# Side-chain choices in a minibinder for an Alphaproteobacteria thioesterase

Target thioesterase: MNLIFRLLWVVIGAFRRSKLGMLDESVITLRVLPNDLDTNIHMNNGRYLTIMDLGRVDFIIRSGMLKHLREQKWYPVVGSSKLSYKRSLSPFQKYQLKTRVHGWDEKWIYLEQEFVVDDVLYARGIVKTIFLKDGNKIPSSEVALRLGYDGPSPEINPADEQALA

Starting minibinder: NHMIRAMIRLFDAMVAALRVQWEPVKAEHDREEAKQGGPGKKDTPKVARLRAEADFLQNTMSLKYLAKLILLRALQ

This is the structural model for those sequences.
Amino acid sequence: MNLIFRLLWVVIGAFRRSKLGMLDESVITLRVLPNDLDTNIHMNNGRYLTIMDLGRVDFIIRSGMLKHLREQKWYPVVGSSKLSYKRSLSPFQKYQLKTRVHGWDEKWIYLEQEFVVDDVLYARGIVKTIFLKDGNKIPSSEVALRLGYDGPSPEINPADEQALA
Amino acid sequence: NHMIRAMIRLFDAMVAALRVQWEPVKAEHDREEAKQGGPGKKDTPKVARLRAEADFLQNTMSLKYLAKLILLRALQ
């Protein structure tokens, strides 16, 4: 319930905010709400993953990816994700969720997402994704080209790649 | 799942209808932009209005597609 309203807020804001290039970073500001917390007064892994969807929605709208998904009839799929925790977010804590392309290989596009308070990292996620059309995987180079990037992928951190293997 | 599939078909129909609205606006924009010397020139008020209307229709189509993607995920 609460996430639907936050999703709507993110979507409306994304259409109004500045555009992003493929390698630019999306930043959205969120607050820890009571229903984000478990009985131990902290956010669990599933809630972090659900909140990370909001950052990816902001990115795909502002990067122009959503327009290309519509035009080409592509469907995005998350293959796997890994989340590393450094610090616990406090109740009602204001934080930033940052989302950027980490890099890609022939098949997978890797996204890095960070939960940050006052430039201090609280949690870091790495997510690998593909795009499908009629059940067929779209090469990562084609995705990058449609976002206006025709150069090589940034270097993928080997530890991140191996963690998602 | 029958309800979700019906809603997906509705969103597809909405995008198609919006495309019909968008096409003449985009065509008029392109004609008027060419009259002022092409892209890269400062928009006249008319070109600015046509650009804004075309952009609004594009964004609305994209929003309906996002809603469809959310519904497709719910079918999984």

Every structure and outcome here is computed, and none comes from a measurement.

## The binder's second helix

Round 1. What does L69R/I70L, in the second helix, do to the starting design, our first reference?

Prediction: It comes out behind, with no reliable binding arrangement. Binder Leu69 originally rests against target Tyr75 and Pro76, while Ile70 grazes target Leu7. A charged arginine may suit the Tyr75 patch poorly, though the changes are not tested separately.

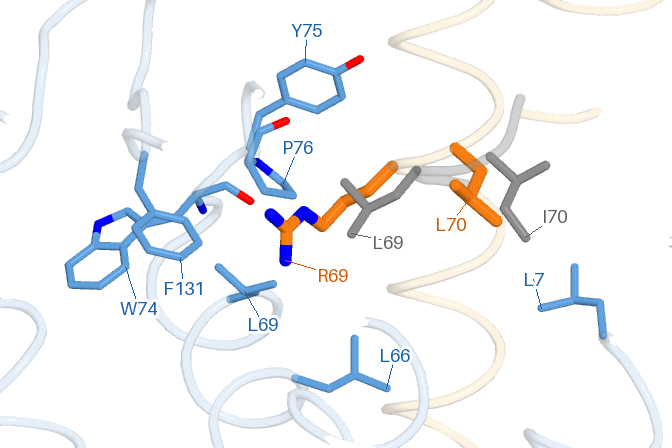
L69R/I70L laid onto the reference pose near target Leu7, Tyr75 and Pro76, with old side chains gray, new ones orange and target residues blue. Only one of the repeated predictions is pictured each time, with dashes for its possible hydrogen bonds; some don't hold up in repeat predictions, and the text doesn't count them.

Round 2. How does N59F, earlier in that helix, fare?

Prediction: Computed affinity falls sharply. Binder Asn59 lies against target Phe15, and a second aromatic ring may be too bulky there. The variant cannot be placed with confidence, so crowding is only an inference.

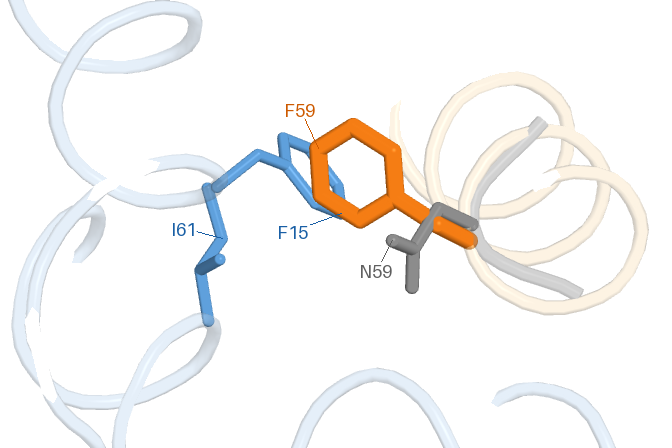
N59F laid onto the reference pose beside target Phe15 and Ile61.

Round 3. What about S62K/L66W?

Prediction: The pair comes out far behind and has no dependable pose. In the reference, both binder residues touch target Leu66, and Ser62 hydrogen-bonds to target Arg70. Lysine could repel that arginine, and tryptophan could overfill the leucine's space.

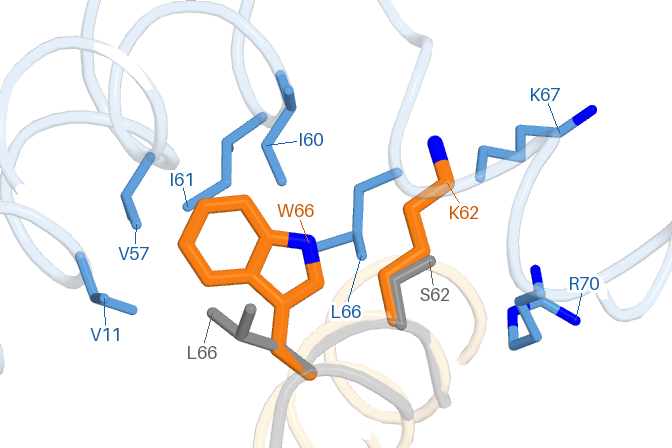
S62K/L66W laid onto the reference pose near target Val57, Leu66 and Arg70.

## Around target Lys67, Arg70 and Asp53

Round 4. What happens with S62D?

Prediction: Modelled affinity rises, and this becomes the reference. Binder Asp62 replaces serine's hydrogen bond to target Arg70 with a salt bridge, and sits against target Phe15, Leu66 and Lys67. Its negative charge plausibly complements this basic stretch of helix.

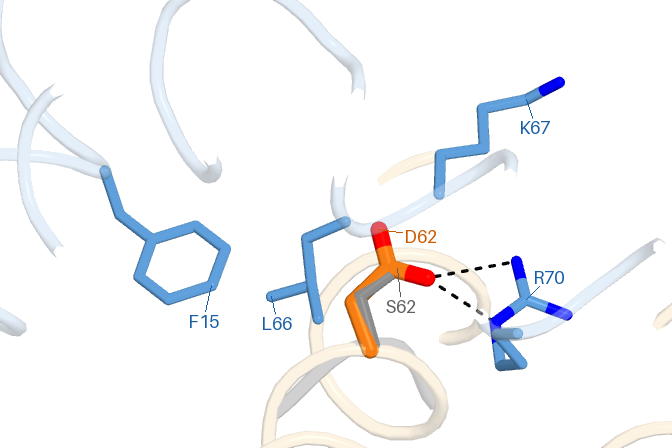
S62D among target Phe15, Leu66, Lys67 and Arg70.

Round 5. With Asp62 in place, what does Q58D/I70Y do?

Prediction: It is expected to boost binding, and both changes join the reference. Binder Gln58 simply touched target Lys67, whereas Asp58 also forms salt bridges with Lys67 and Arg70. Binder Tyr70 reaches farther than isoleucine, meeting target Leu7, Asp53 and Val57 and hydrogen-bonding to Asp53.

Elsewhere, binder Arg73 is no longer near the like charge of target Arg56, and binder Gln76 loses its hydrogen bond to target Tyr75. Either change, or both, could supply the gain.

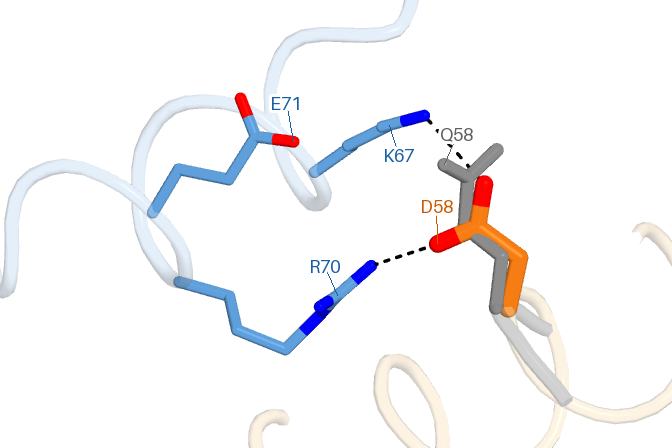
Q58D beside target Lys67, Arg70 and Glu71.

Round 6. Where does Y65W/L72A land?

Prediction: It lands behind the reference. Binder Tyr65 hydrogen-bonds to the backbone of target Leu69 and Trp74. Tryptophan loses those bonds, though it still meets target Leu69 and Arg70 and adds Lys73. Binder Ala72 gives up leucine's contact with target Tyr75. Either loss may outweigh a new contact between binder Val15 and target Arg70.

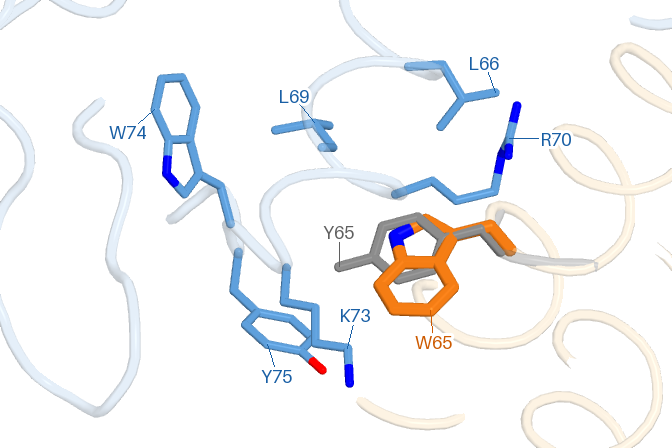
Y65W near target Leu69, Arg70, Lys73 and Trp74.

Round 7. What follows from Y70L/R73H?

Prediction: Computed affinity drops. Binder Leu70 only brushes target Leu7 and has no hydroxyl to offer target Asp53. Binder His73 hydrogen-bonds to Asp53 where arginine made a salt bridge. A looser hold on this acid is a likely cause, even though binder Asp62 gains a salt bridge to target Lys67.

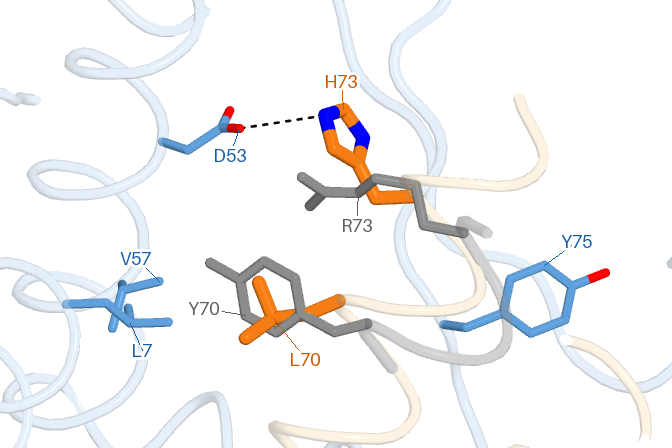
Y70L/R73H with target Leu7, Asp53, Val57 and Tyr75.

Round 8. How does Y65I compare?

Prediction: It is expected to diminish binding. Binder Ile65 still touches target Arg70 but loses the backbone hydrogen bonds and the contact with target Leu69. Other contacts shift: binder Arg19 gains a salt bridge to target Glu71, for instance, while binder Leu66 parts from target Leu66. Together with round 6, this suggests that tyrosine's reach and hydroxyl matter.

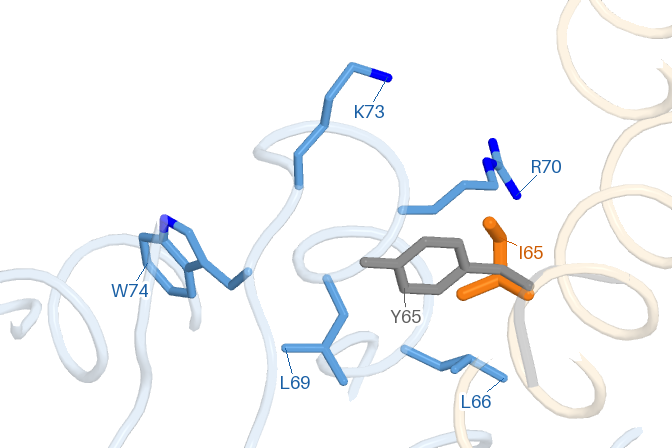
Y65I near target Leu66, Leu69, Arg70 and Trp74.

Round 9. And D62L/R73K?

Prediction: The pair is modelled as harmful. Binder Leu62 keeps aspartate's neighbours but cannot form its salt bridge with target Arg70. Binder Lys73 still pairs with target Asp53, yet binder Tyr70 loses its hydrogen bond to that acid. The cost could arise at either site.

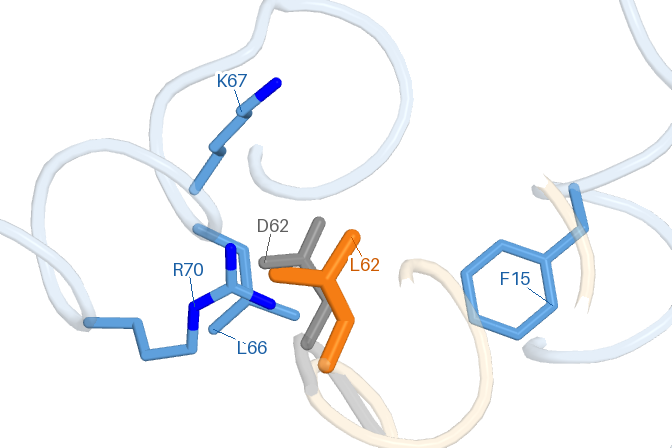
D62L among target Phe15, Leu66, Lys67 and Arg70.

Round 10. What is the effect of E23T/D58E?

Prediction: Computed affinity stays about level, and the reference stands. Binder position 23, in the first helix, has no lasting target contact with either side chain. Binder Glu58 only skims target Lys67 and Arg70, and the contacts do not explain why losing aspartate's salt bridges goes unpenalized.

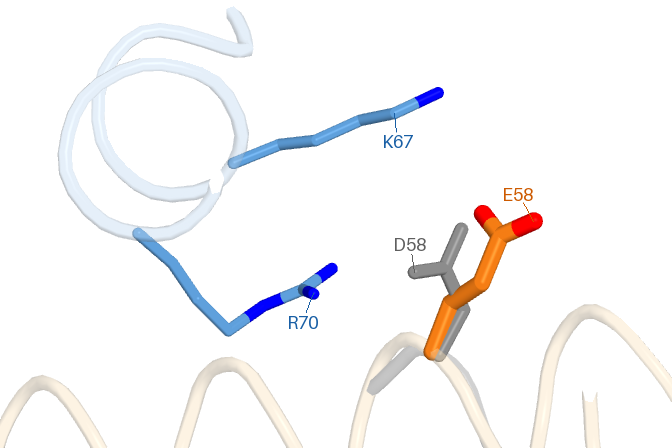
D58E beside target Lys67 and Arg70.

Round 11. What would you expect of M61D/Q76F?

Prediction: Modelled affinity falls steeply, and no trustworthy pose emerges. Binder Met61 lay against target Arg70, while terminal Gln76 grazed target Tyr75. Aspartate may lack the long nonpolar surface needed here, despite its complementary charge, but the phenylalanine could also be responsible.

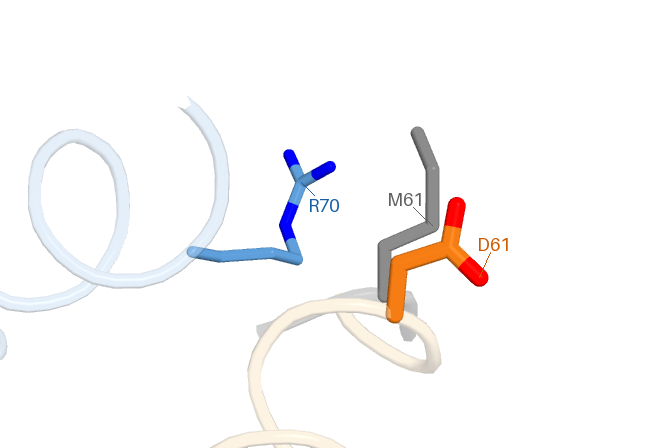
M61D beside target Arg70.

Round 12. Which way does D62S/L63A go?

Prediction: It comes out ahead and becomes the reference. Binder Ser62 hydrogen-bonds to target Arg70 in place of the salt bridge and still touches target Phe15 and Leu66. Binder Leu63 only brushed target Val11 and Phe15, and alanine keeps a light touch on Phe15. Binder Asp58 gains a backbone hydrogen bond with target Arg70.

Unlike in round 4, Asp58 already supplies a negative charge nearby, so Asp62 may have become dispensable. The gain could equally come from the smaller residue at 63.

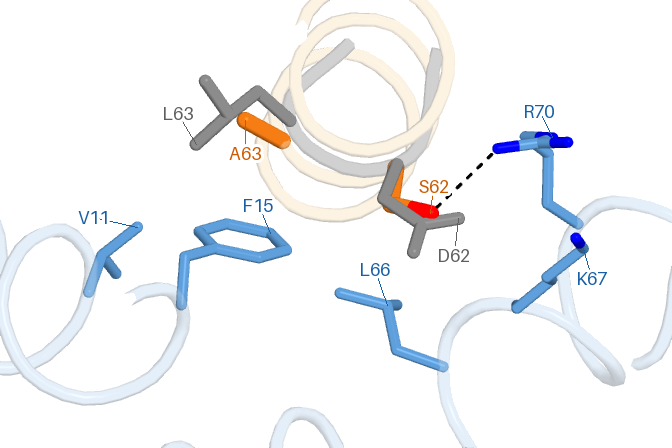
D62S/L63A with target Val11, Phe15, Leu66 and Arg70.

## The binder's C-terminal end

Round 13. What does L69F/Q76L bring?

Prediction: It is expected to diminish binding greatly. Binder Phe69 keeps leucine's contacts with target Tyr75 and Pro76 and adds target Leu66 and Leu69. Binder residue 76 just skims Tyr75 before and after. These contacts offer no clear reason for the drop.

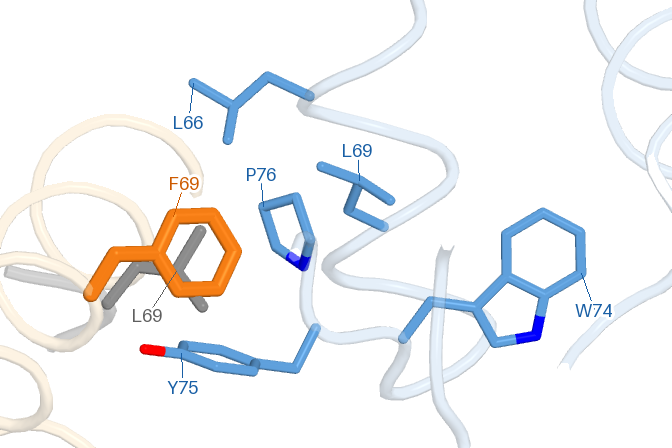
L69F among target Leu66, Leu69, Tyr75 and Pro76.

Round 14. What about L69F alone?

Prediction: It also finishes behind the reference, though by less. The ring makes the same added contacts, so touching more of the target need not help, and leucine may simply fit better. The comparison suggests that Q76L added to the previous loss, at least alongside binder Phe69.

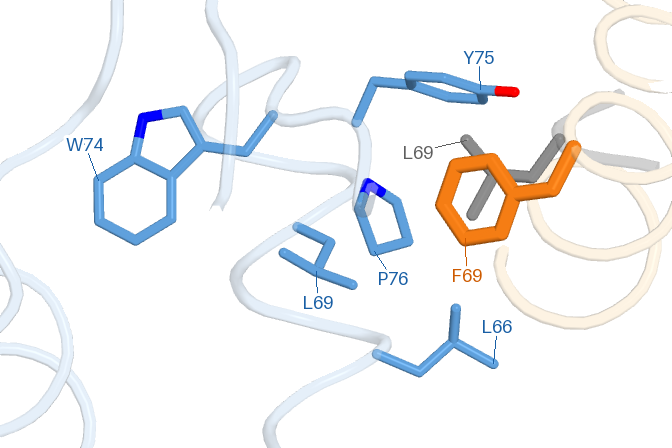
L69F with target Leu66, Leu69, Trp74, Tyr75 and Pro76.

Round 15. How does L72W turn out?

Prediction: It is modelled as harmless but no real help, and is not kept. Binder Trp72 retains contact with target Tyr75 and reaches target Val77, while binder Lys68 now touches and hydrogen-bonds to Tyr75. This site seems to tolerate bulk without rewarding it.

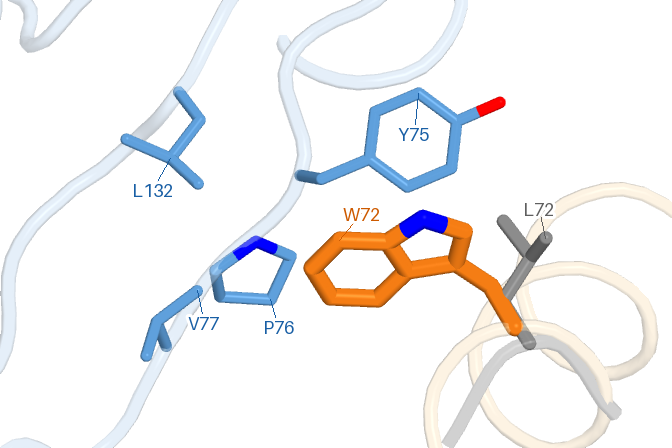
L72W near target Tyr75, Pro76 and Val77.

Round 16. What comes of K64L/Y70R?

Prediction: Computed affinity falls. Binder position 64 makes no sustained target contact either way. Binder Arg70 still touches target Leu7 and forms a salt bridge with target Asp53, replacing tyrosine's packing and hydrogen bond there. A hydroxyl-bearing ring may suit this partly nonpolar site better, although K64L could contribute indirectly.

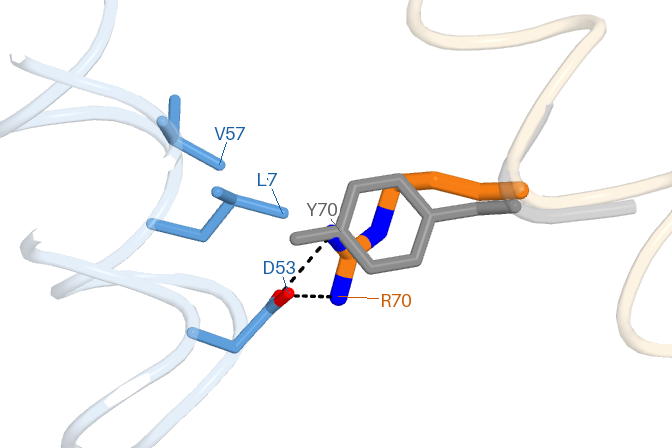
Y70R with target Leu7, Asp53 and Val57.

## The whole interface

The best design is the round 12 reference, which carries Q58D/L63A/I70Y relative to the start. It comes out far ahead of the start in the prediction, with a confidently modelled interface.

Final minibinder: NHMIRAMIRLFDAMVAALRVQWEPVKAEHDREEAKQGGPGKKDTPKVARLRAEADFLDNTMSAKYLAKLYLLRALQ

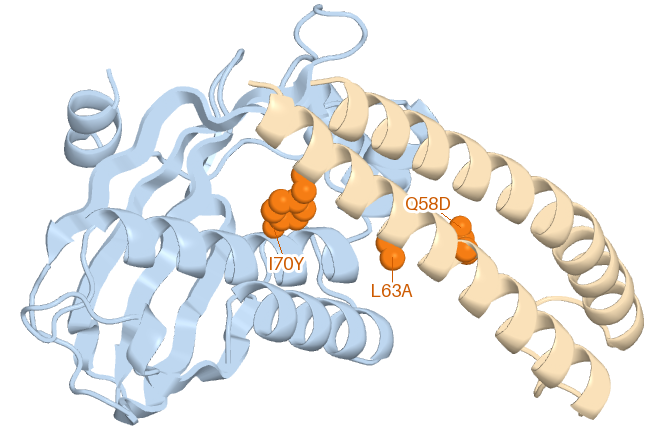
The final complex, with the target pale blue, the binder pale orange and the Q58D/L63A/I70Y side chains as orange spheres.

The predictions favor a second helix that complements both charged parts of the site. Facing target Lys67 and Arg70, they favor an acid at binder position 58, alongside Met61 and a small polar residue at 62. Aspartate at 62 helps in the starting design, while serine paired with Ala63 leads once Asp58 is present. Facing target Asp53, they favor binder Tyr70 and Arg73.

Shape appears to matter between these sites. Binder Tyr65 reaches the target backbone, compact Asn59 lies against target Phe15, and the binder's leucines at 66, 69 and 72 cover target Val57, Leu66, Tyr75 and Pro76, with tryptophan tolerated at 72.

The predictions argue against phenylalanine at binder position 59 or 69 and against replacing Tyr65. Less certainly, because the changes came in pairs, they disfavor a positive charge at 62, 69 or 70, leucine at 62 or 70, an acid at 61, tryptophan at 66 and a large nonpolar residue at 76.